Researcher: This site on a Micrococcales metalloregulator, an ArsR/SmtB family transcription factor, mixes hydrophobic helix surface with amides, histidines and charged side chains. How does a nanobody cover the greasy parts while satisfying the polar ones?

The target sequence is: MVQMTAESEDRAIAGAVDVFRTLAEGTRIRIILALAQHPESSVGQLASRVGRPAPAVSQHLNRLQRSGMVRRQRDGQRMLYHLVDEHAADLANTALHYAAVHLEDRPTHHAQTR

The starting nanobody is: QVQLVESGGGSVQAGGSLRLSCAASGNVKILQFLGWFRQAPGKEREGVAALVRLFGETYYADSVKGRFTVSLDNAKNTVYLQMNSLKPEDTALYYCAALDKIISNFLKRPDKVNYWGQGTQVTVSA

A model of the two together, with the target as the first chain:
Amino acid sequence: MVQMTAESEDRAIAGAVDVFRTLAEGTRIRIILALAQHPESSVGQLASRVGRPAPAVSQHLNRLQRSGMVRRQRDGQRMLYHLVDEHAADLANTALHYAAVHLEDRPTHHAQTR
Amino acid sequence: QVQLVESGGGSVQAGGSLRLSCAASGNVKILQFLGWFRQAPGKEREGVAALVRLFGETYYADSVKGRFTVSLDNAKNTVYLQMNSLKPEDTALYYCAALDKIISNFLKRPDKVNYWGQGTQVTVSA
């Protein structure tokens, strides 16, 4: 009984870790926040907004879709992406706020090529 | 904690120009939207222009597009509103506004604004 409860809690924790692993990528954070601001966007619109090539953005969108954070729908010959709900955007916005309050006063390693 | 202080308001004849400034102080690095709302007597506060820091994009109300320009000086933490071709309809109390997260429709959401300035009066005479 106790061991079964511990295994259930371990699976819940592993799920939370997978959520943070999905968000532990700068382009994916930018894509999520771009969709929070512009709720329906094509790959091309997102690529322009986040400053990355469309093929790279498409691969990040596939990862976000597999993680349940974005959904896509066909609009003619194009796919439009949107957030499944508010949680991914809430996490990304909270992370930005946290970093601004707690981390931006710390020296980043001043490295341009690390 | 963020404070916003506007300046640059005044009186001008129609067709003239004014430049508003909004100095932000305190923990300004949390801000993602910075911009301007205005309120004419007897009217609701309406969004005028804003920028989103993360993406470097600017947004304008239809009534001011092509006449107003919003910009940010990151070194001074100061937001500017350059107002050209002013009309009597632009007469209002102008408020600097800021929000610490990225949302849709910021200019239509004064209810979401975290930080307001005190306002600066712009009066445009015919």
């Amino acid at each position: 009984m106790v061991q079964m409860t511990a295994e259930s809690e371990d699976r819940a924790i592993a799920g939370a870790v997978d959520v943070f692993r999905t968000l532990a990528e700068g382009t994916r954070i930018r894509i999520i926040l771009a969709l929070a601001q512009h709720p329906e966007s094509s790959v091309g619109q997102l690529a322009s907004r986040v400053g990355r090539p469309a093929p790279a953005v498409s691969q990040h969108l596939n990862r976000l879709q597999r993680s349940g954070m974005v959904r896509r729908q066909r609009d003619g010959q194009r796919m439009l992406y949107h957030l499944v709900d508010e949680h991914a955007a809430d996490l990304a916005n909270t992370a930005l706020h946290y970093a601004a309050v707690h981390l931006e006063d710390r020296p980043t390693h001043h490295a341009q090529t690390r | 904690q963020v404070q916003l202080v506007e300046s640059g308001g005044g009186s001008v004849q129609a067709g003239g120009s004014l430049r508003l400034s909004c100095a932000a102080s305190g923990n300004v690095k949390i801000l993602q939207f910075l911009g301007w709302f205005r309120q004419a007597p007897g009217k609701e506060r309406e969004g005028v222009a804003a920028l989103v820091r993360l993406f470097g994009e600017t947004y304008y109300a239809d009534s001011v597009k092509g006449r107003f320009t919003v910009s940010l000086d990151n070194a001074k933490n100061t937001v500017y509103l350059q107002m050209n071709s002013l009309k009597p309809e632009d007469t209002a109390l102008y408020y600097c506004a800021a929000l610490d997260k990225i949302i849709s429709n910021f200019l239509k959401r004064p209810d979401k604004v975290n930080y307001w300035g005190q306002g600066t009066q712009v009066t445009v005479s015919a």

Modeller: All structures and binding outcomes here are computational estimates, and none has been measured. Numbering is sequential along each chain and follows no antibody scheme. Initially, the binder's CDR1 lies by the target's His97, Ala100 and Glu104. CDR2 spans the target's Arg30 to His38 and reaches Arg49, while CDR3 meets Leu33, Ala36, Gln37, Pro39, Asn93 and His97. Mutations are always in the binder, and each variant is built on the incumbent, the best design so far.

Researcher: What does I30V/L54G/I103V do?

Modeller: Computed binding goes down sharply, and no reliable pose emerges. In the starting binder, Ile30 rests on the target's His97 and Ala100, Leu54 covers its Leu33, and Ile103 grazes its Ala36 and Gln37. All three mutations remove carbon, so lost hydrophobic coverage is a plausible cause.

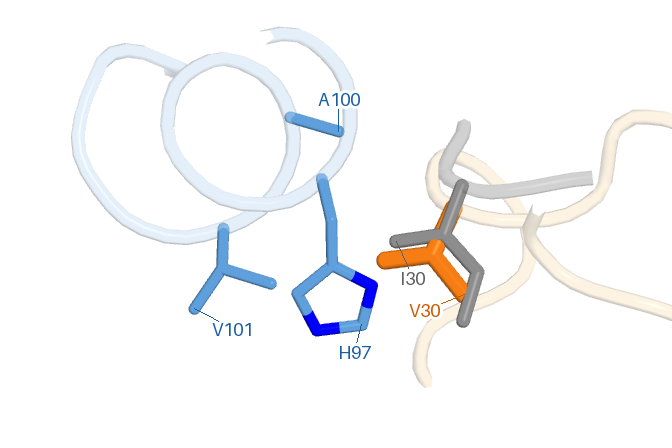
I30V beside the target's His97, Ala100 and Val101, with the old side chain gray, the new one orange and target residues blue. Here and below, any dashes link polar atoms that lie close in one sampled model; some don't hold up in repeat predictions, and the text doesn't count them.

Researcher: And G56D/Y59F, both in CDR2?

Modeller: It is superior by the score and becomes the incumbent. Tyr59 was hydrogen-bonded to the target's Gln37, whereas Phe59, lacking the hydroxyl, lies against Gln37 and His38. Ring packing may suit that spot better. Position 56 has no consistent target contact before or after, though it could affect loop shape. The gain comes even though the binder's Glu57 loses its salt bridge to the target's Arg49.

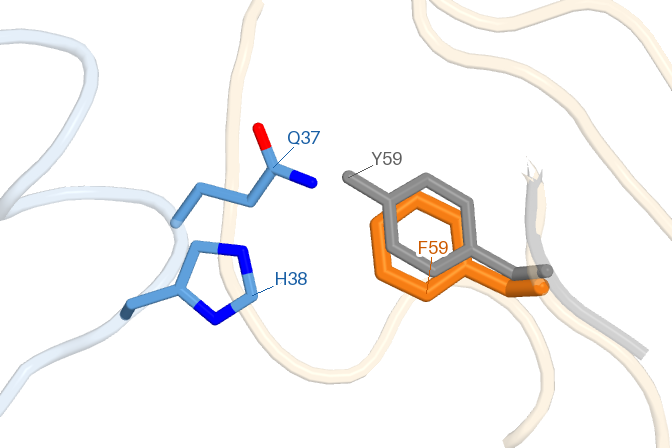
Y59F with the target's Gln37 and His38.

Researcher: How does F33Y/F55Y/D100L fare?

Modeller: It is predicted to destabilize the complex greatly. Tyr33 adds a hydrogen bond to the target's Gln37, and Tyr55 bonds to the backbone of its Arg30 and Ala34. However, Leu100 cannot keep aspartate's bond to the target's His97, and the binder's Val52 and Ser104 stop packing against Gln37. The new bonds may not repay the cost of taking hydroxyls out of water.

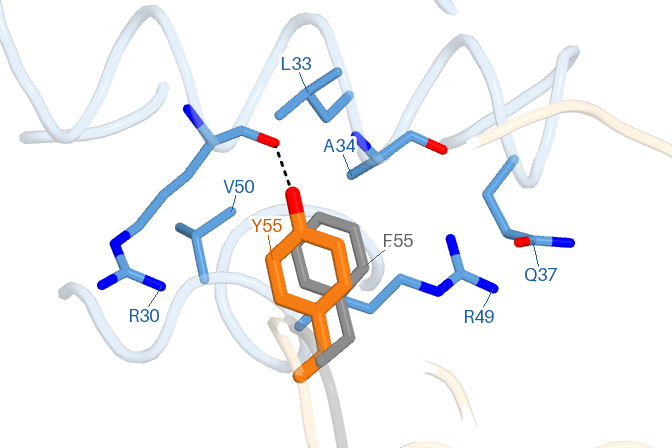
F55Y among the target's Arg30, Leu33, Ala34 and Arg49.

Researcher: What about L54F/F55W/E57L?

Modeller: It is far inferior by the score, with no trustworthy placement. The incumbent's Leu54 and Phe55 share the target's Leu33, and its Glu57 hydrogen-bonds to the target's His38. Larger rings may crowd the helix, and leucine cannot supply that bond.

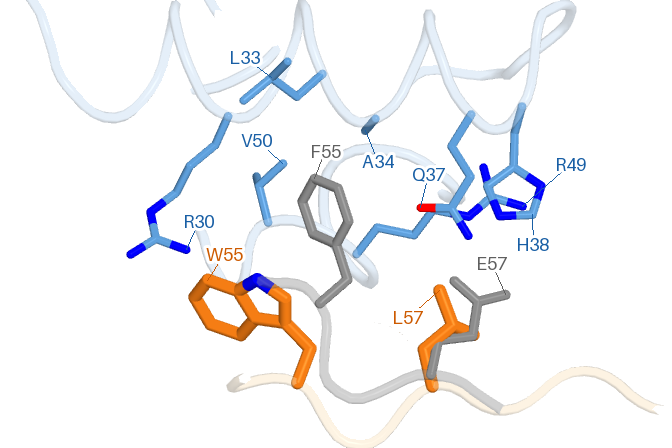
F55W and E57L, laid onto the earlier design's pose, near the target's Leu33, Ala34 and His38.

Researcher: What happens with I30V/V52Q/D100S?

Modeller: Computed binding goes up, and these mutations are carried forward. Val30 still rests on the target's His97, and Gln52 meets its Gln37 as valine did. Ser100 only brushes His97, giving up aspartate's hydrogen bond. The binder's Glu57 gains packing on the target's His38, while its Phe33 loses packing on Gln37. These contacts do not clearly explain the gain, although removing a charge from the interface might help.

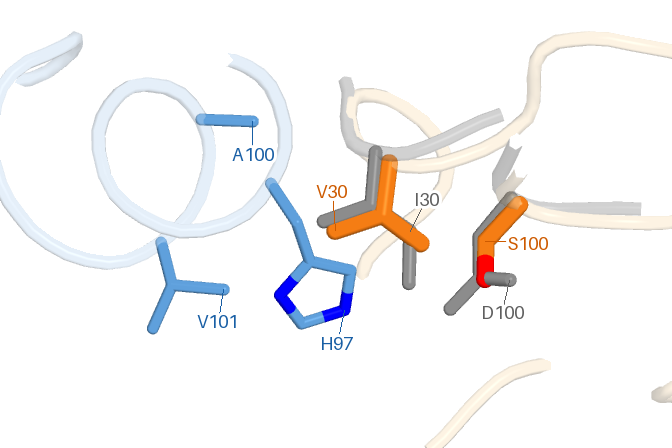
I30V and D100S near the target's His97, Ala100 and Val101.

Researcher: How does F33W/F55Q/S104A compare?

Modeller: It is strongly destabilizing in the prediction. Trp33 makes fuller contact with the target's Gln37, and Ala104 keeps serine's contacts. Gln55 hydrogen-bonds to Gln37 but abandons the target's Leu33, Ala34 and Arg49, and the binder's Leu54 also leaves Leu33. A new salt bridge from the binder's Lys101 to the target's Asp90 apparently cannot offset the uncovered patch.

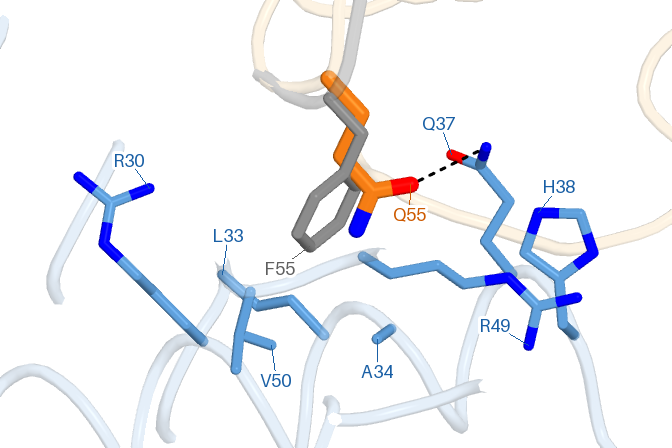
F55Q with the target's Leu33, Ala34, Gln37 and Arg49.

Researcher: What comes of N27M/L54D?

Modeller: Computed binding falls a long way. Asn27 only skimmed the target's Ala100 and Val101, and Met27 finds no steady partner. Asp54 trades packing on the target's Leu33 for a salt bridge with its Arg106. An ion pair seems a poor substitute for that hydrophobic contact.

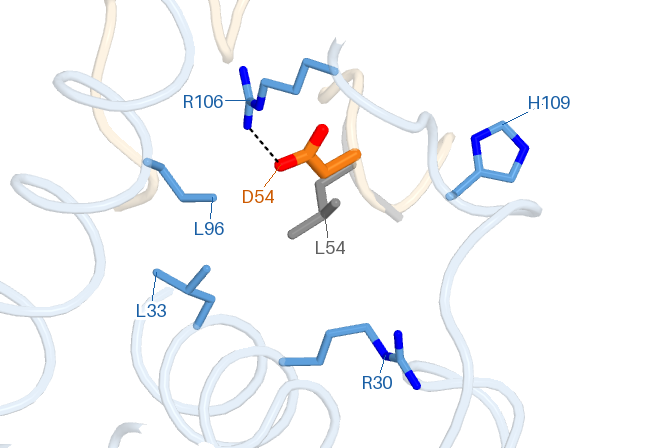
L54D with the target's Leu33 and Arg106.

Researcher: And E57L/I103V/S104F?

Modeller: This variant is much inferior by the score, and its pose is unresolved. Leu57 cannot make the hydrogen bonds that Glu57 now forms with the target's Gln37 and His38. Ile103 had little contact to lose, but Ser104 sits backbone to backbone with the target's Ala36, where a ring may be awkward.

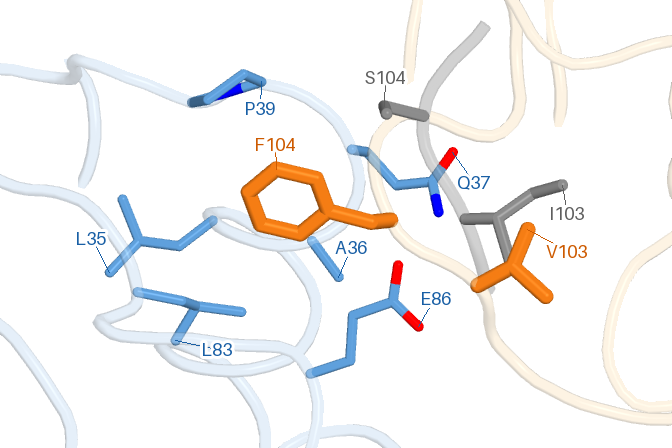
S104F and I103V near the target's Ala36, Gln37 and Pro39.

Researcher: What is the result for F55W/S100Q?

Modeller: The pair is predicted to destabilize the complex severely. Trp55 still covers the target's Leu33 and Ala34, and it hydrogen-bonds to the Arg49 backbone. Gln100, like serine, hardly reaches the target's His97. The binder's Leu54 loses Leu33, which suggests that the larger indole displaces its neighbor.

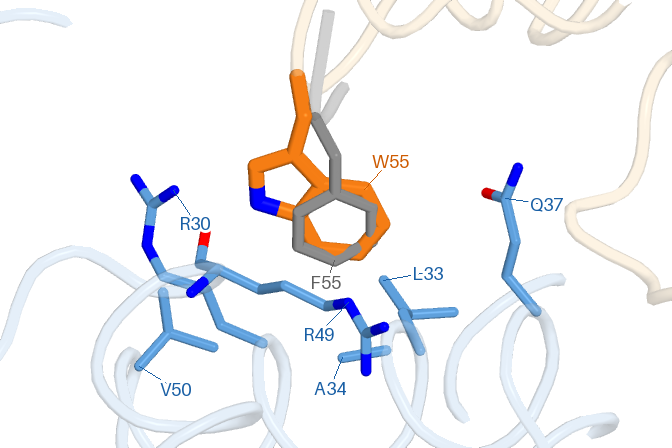
F55W beside the target's Leu33, Ala34 and Arg49.

Researcher: How about F55I/F59I?

Modeller: Computed binding drops steeply, leaving no dependable pose. Phe55 lay on the target's Leu33, Ala34 and Arg49, and Phe59 on its Gln37 and His38. Isoleucine is also hydrophobic, but it is shorter and branches near the backbone, so it probably cannot reproduce those flat contacts.

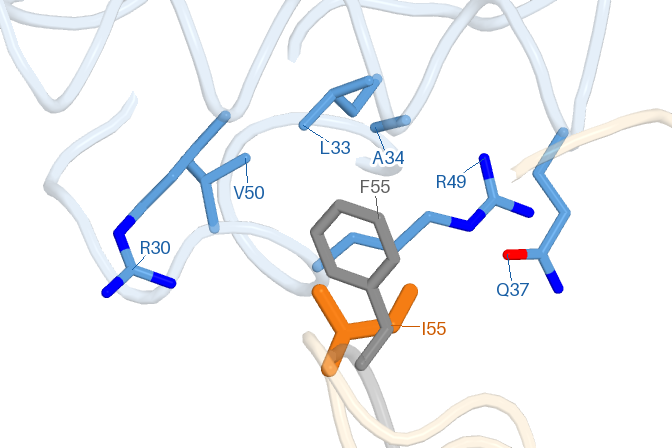
F55I near the target's Leu33, Ala34 and Arg49.

Researcher: And leucines at those positions, F55L/F59L?

Modeller: By the score, that is far inferior. Leu55 contacts the target's Ala34 and Gln37 but misses Leu33 and Arg49. Leu59 scarcely reaches Gln37 and no longer packs against His38. Hydrophobicity alone seems insufficient, and at least one position probably needs the ring's shape and reach.

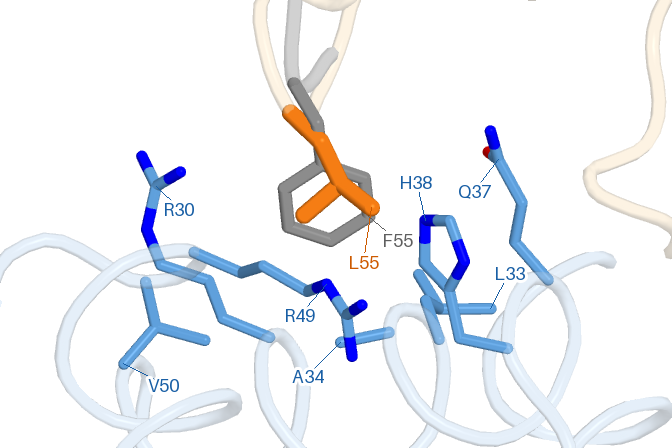
F55L with the target's Leu33, Ala34, Gln37 and Arg49.

Researcher: What does S100P/K101S/I102F do to CDR3?

Modeller: It causes a large predicted destabilization. Pro100 and Ser101 only graze the target's Asn93, against which Lys101 had packed. Phe102 keeps the target's Leu33 and reaches Leu96, but loses isoleucine's packing on Gln37 and its backbone hydrogen bond to Asn93. In CDR2, Leu54 loses Leu33 and Phe59 loses Gln37, so a reshaped CDR3 may shift the whole binder.

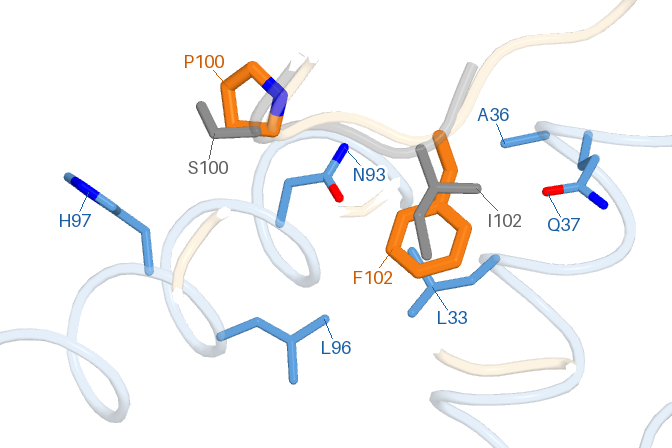
I102F and S100P near the target's Leu33, Asn93 and Leu96.

Researcher: Where does Q52L/F55Y/I102V land?

Modeller: Computed binding goes down heavily. Leu52 and Val102 retain their predecessors' contacts. Tyr55 again bonds to the backbone of the target's Arg30 and Ala34, and it reaches Val50 but leaves Leu33. The binder's Glu57 loses its bond to the target's Gln37, and Phe59 comes off His38. Accommodating the hydroxyl may pull CDR2 out of place.

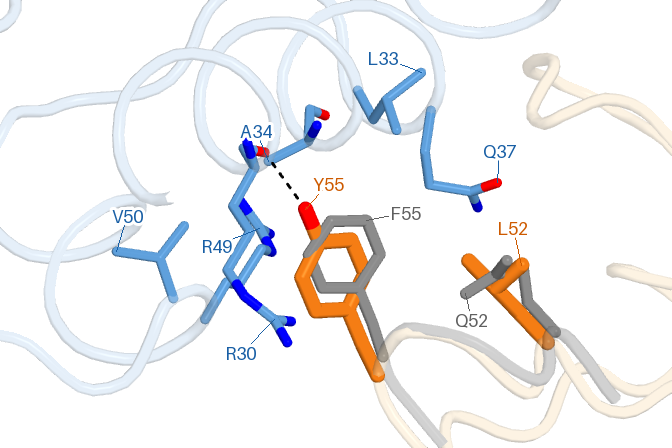
F55Y and Q52L with the target's Arg30, Ala34, Gln37 and Val50.

Researcher: What about Q52V/F59Y/I102Q?

Modeller: It is greatly inferior by the score, without a credible pose. Positions 52 and 59, both against the target's Gln37, revert to their starting residues. Gln102 puts an amide where isoleucine covered the target's Leu33, a plausible mismatch that this combination cannot isolate.

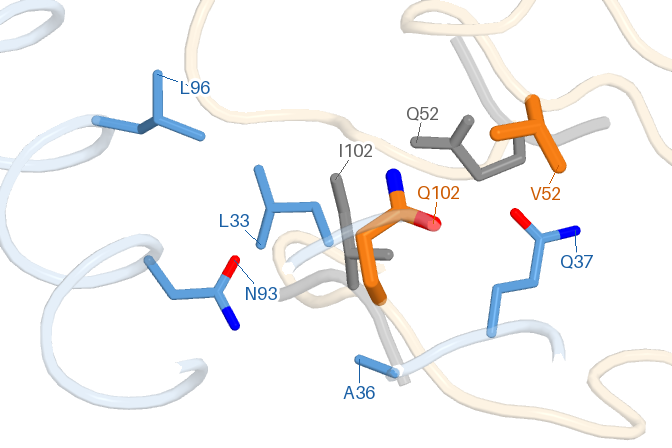
I102Q and Q52V near the target's Leu33, Gln37 and Asn93.

Researcher: And I103L/S104W?

Modeller: Computed binding goes down. Leu103 remains as marginal as isoleucine. Trp104 keeps the backbone bond to the target's Ala36 and the contact with Pro39, but loses Gln37. A small side chain may nestle there more easily.

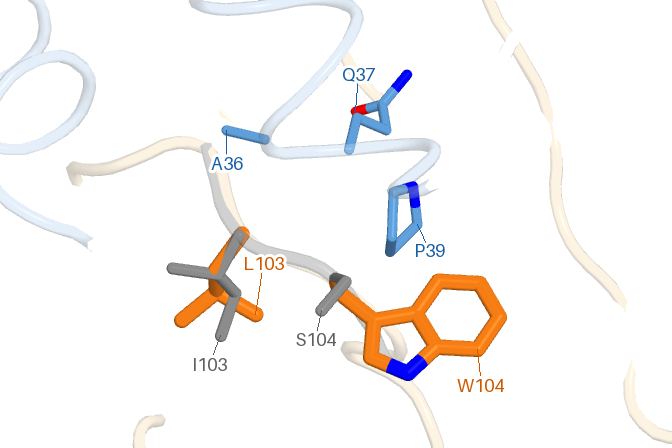
S104W and I103L beside the target's Ala36, Gln37 and Pro39.

Researcher: How does V30W/Q52K/F59L perform?

Modeller: The model predicts major destabilization and cannot place the binder with confidence. Tryptophan adds bulk where Val30 met the target's His97, lysine brings a charge beside its Gln37, and Leu59 removes the ring from Gln37 and His38. Any of these could be responsible.

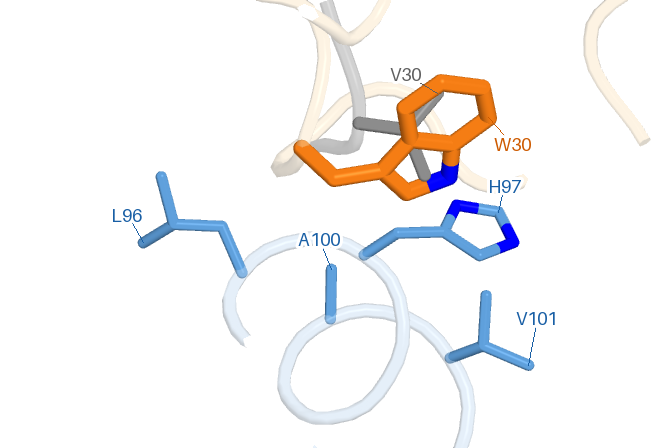
V30W near the target's Leu96, His97, Ala100 and Val101.

Researcher: What follows from N27R/L54Q?

Modeller: It is inferior by the score. Arg27 packs against the target's Val101, which asparagine only skimmed, and the binder's Lys101 gains a salt bridge to the target's Asp90. Gln54, however, leaves the target's Leu33 and just brushes Leu96. As with aspartate, a polar residue at 54 seems to give up useful coverage.

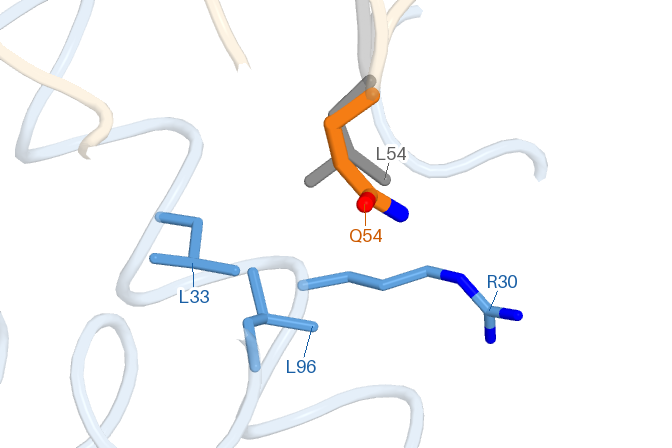
L54Q with the target's Arg30, Leu33 and Leu96.

Researcher: And L54T/F55S/E57T?

Modeller: Computed binding is far lower, and the pose is uncertain. Small hydroxyl-bearing residues replace both CDR2 side chains covering the target's Leu33, along with the glutamate bonded to its Gln37 and His38. They are probably too short and polar to hold the patch.

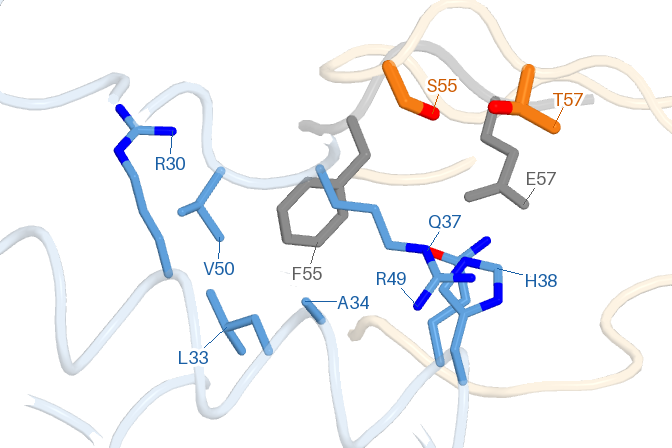
F55S and E57T near the target's Leu33, Ala34, Gln37 and His38.

Researcher: What does K29A/Q52V/F59Y give?

Modeller: It is predicted to destabilize the complex substantially. Ala29 forfeits lysine's salt bridge to the target's Asp105, while Val52 still meets its Gln37. Tyr59 hydrogen-bonds to Gln37 and His38, but the binder's Glu57 loses its bond to the former and its packing on the latter. The hydroxyl may compete with glutamate, though the lost salt bridge could matter as much.

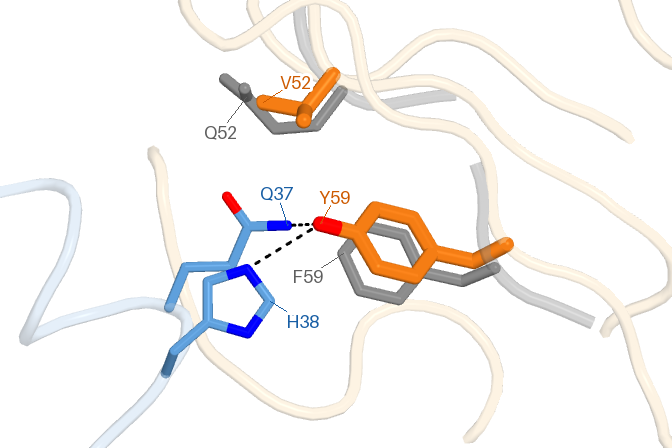
F59Y and Q52V with the target's Gln37 and His38.

Researcher: Which design is best overall?

Modeller: The one carrying I30V/V52Q/G56D/Y59F/D100S. It is far superior to the start by the score, and its interface is predicted with confidence.

Its sequence is: QVQLVESGGGSVQAGGSLRLSCAASGNVKVLQFLGWFRQAPGKEREGVAALQRLFDETFYADSVKGRFTVSLDNAKNTVYLQMNSLKPEDTALYYCAALSKIISNFLKRPDKVNYWGQGTQVTVSA

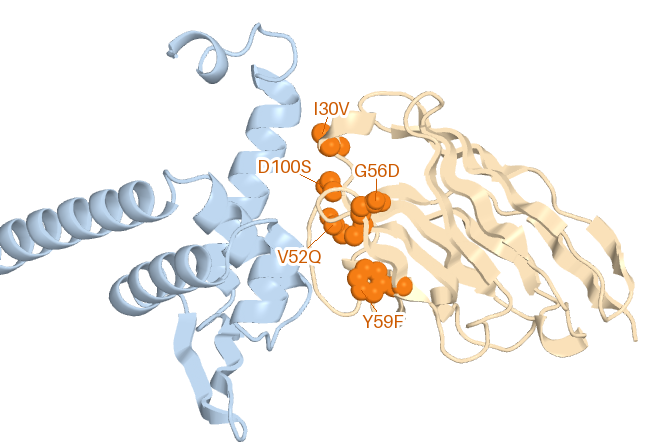
The final complex, with the target pale blue, the binder pale orange and side chains that differ from the start as orange spheres.

Researcher: What does this target want from a binder?

Modeller: Since mutations came in groups, preferences at single positions are inferences. The predictions favor hydrophobic coverage of the target's Leu33 and Ala34, supplied by the binder's Leu54, Phe55 and Ile102. Around the target's Gln37 and His38, they favor a plain aromatic ring at 59, a hydrogen-bonding glutamate at 57 and glutamine at 52. In CDR3, they favor backbone bonds from 102 to the target's Asn93 and from a small residue at 104 to its Ala36, with Lys101 against Asn93. At the edge, the binder's Val30 and Ser100 suffice beside the target's His97, and Lys29 pairs with the target's Asp105.

The predictions disfavor polar residues at 54, any tested replacement for Phe55, aliphatic residues at 57 or 59, and large rings at 102 or 104. Above all, they argue against buying a new hydrogen bond or salt bridge at the cost of packing on the target's Leu33.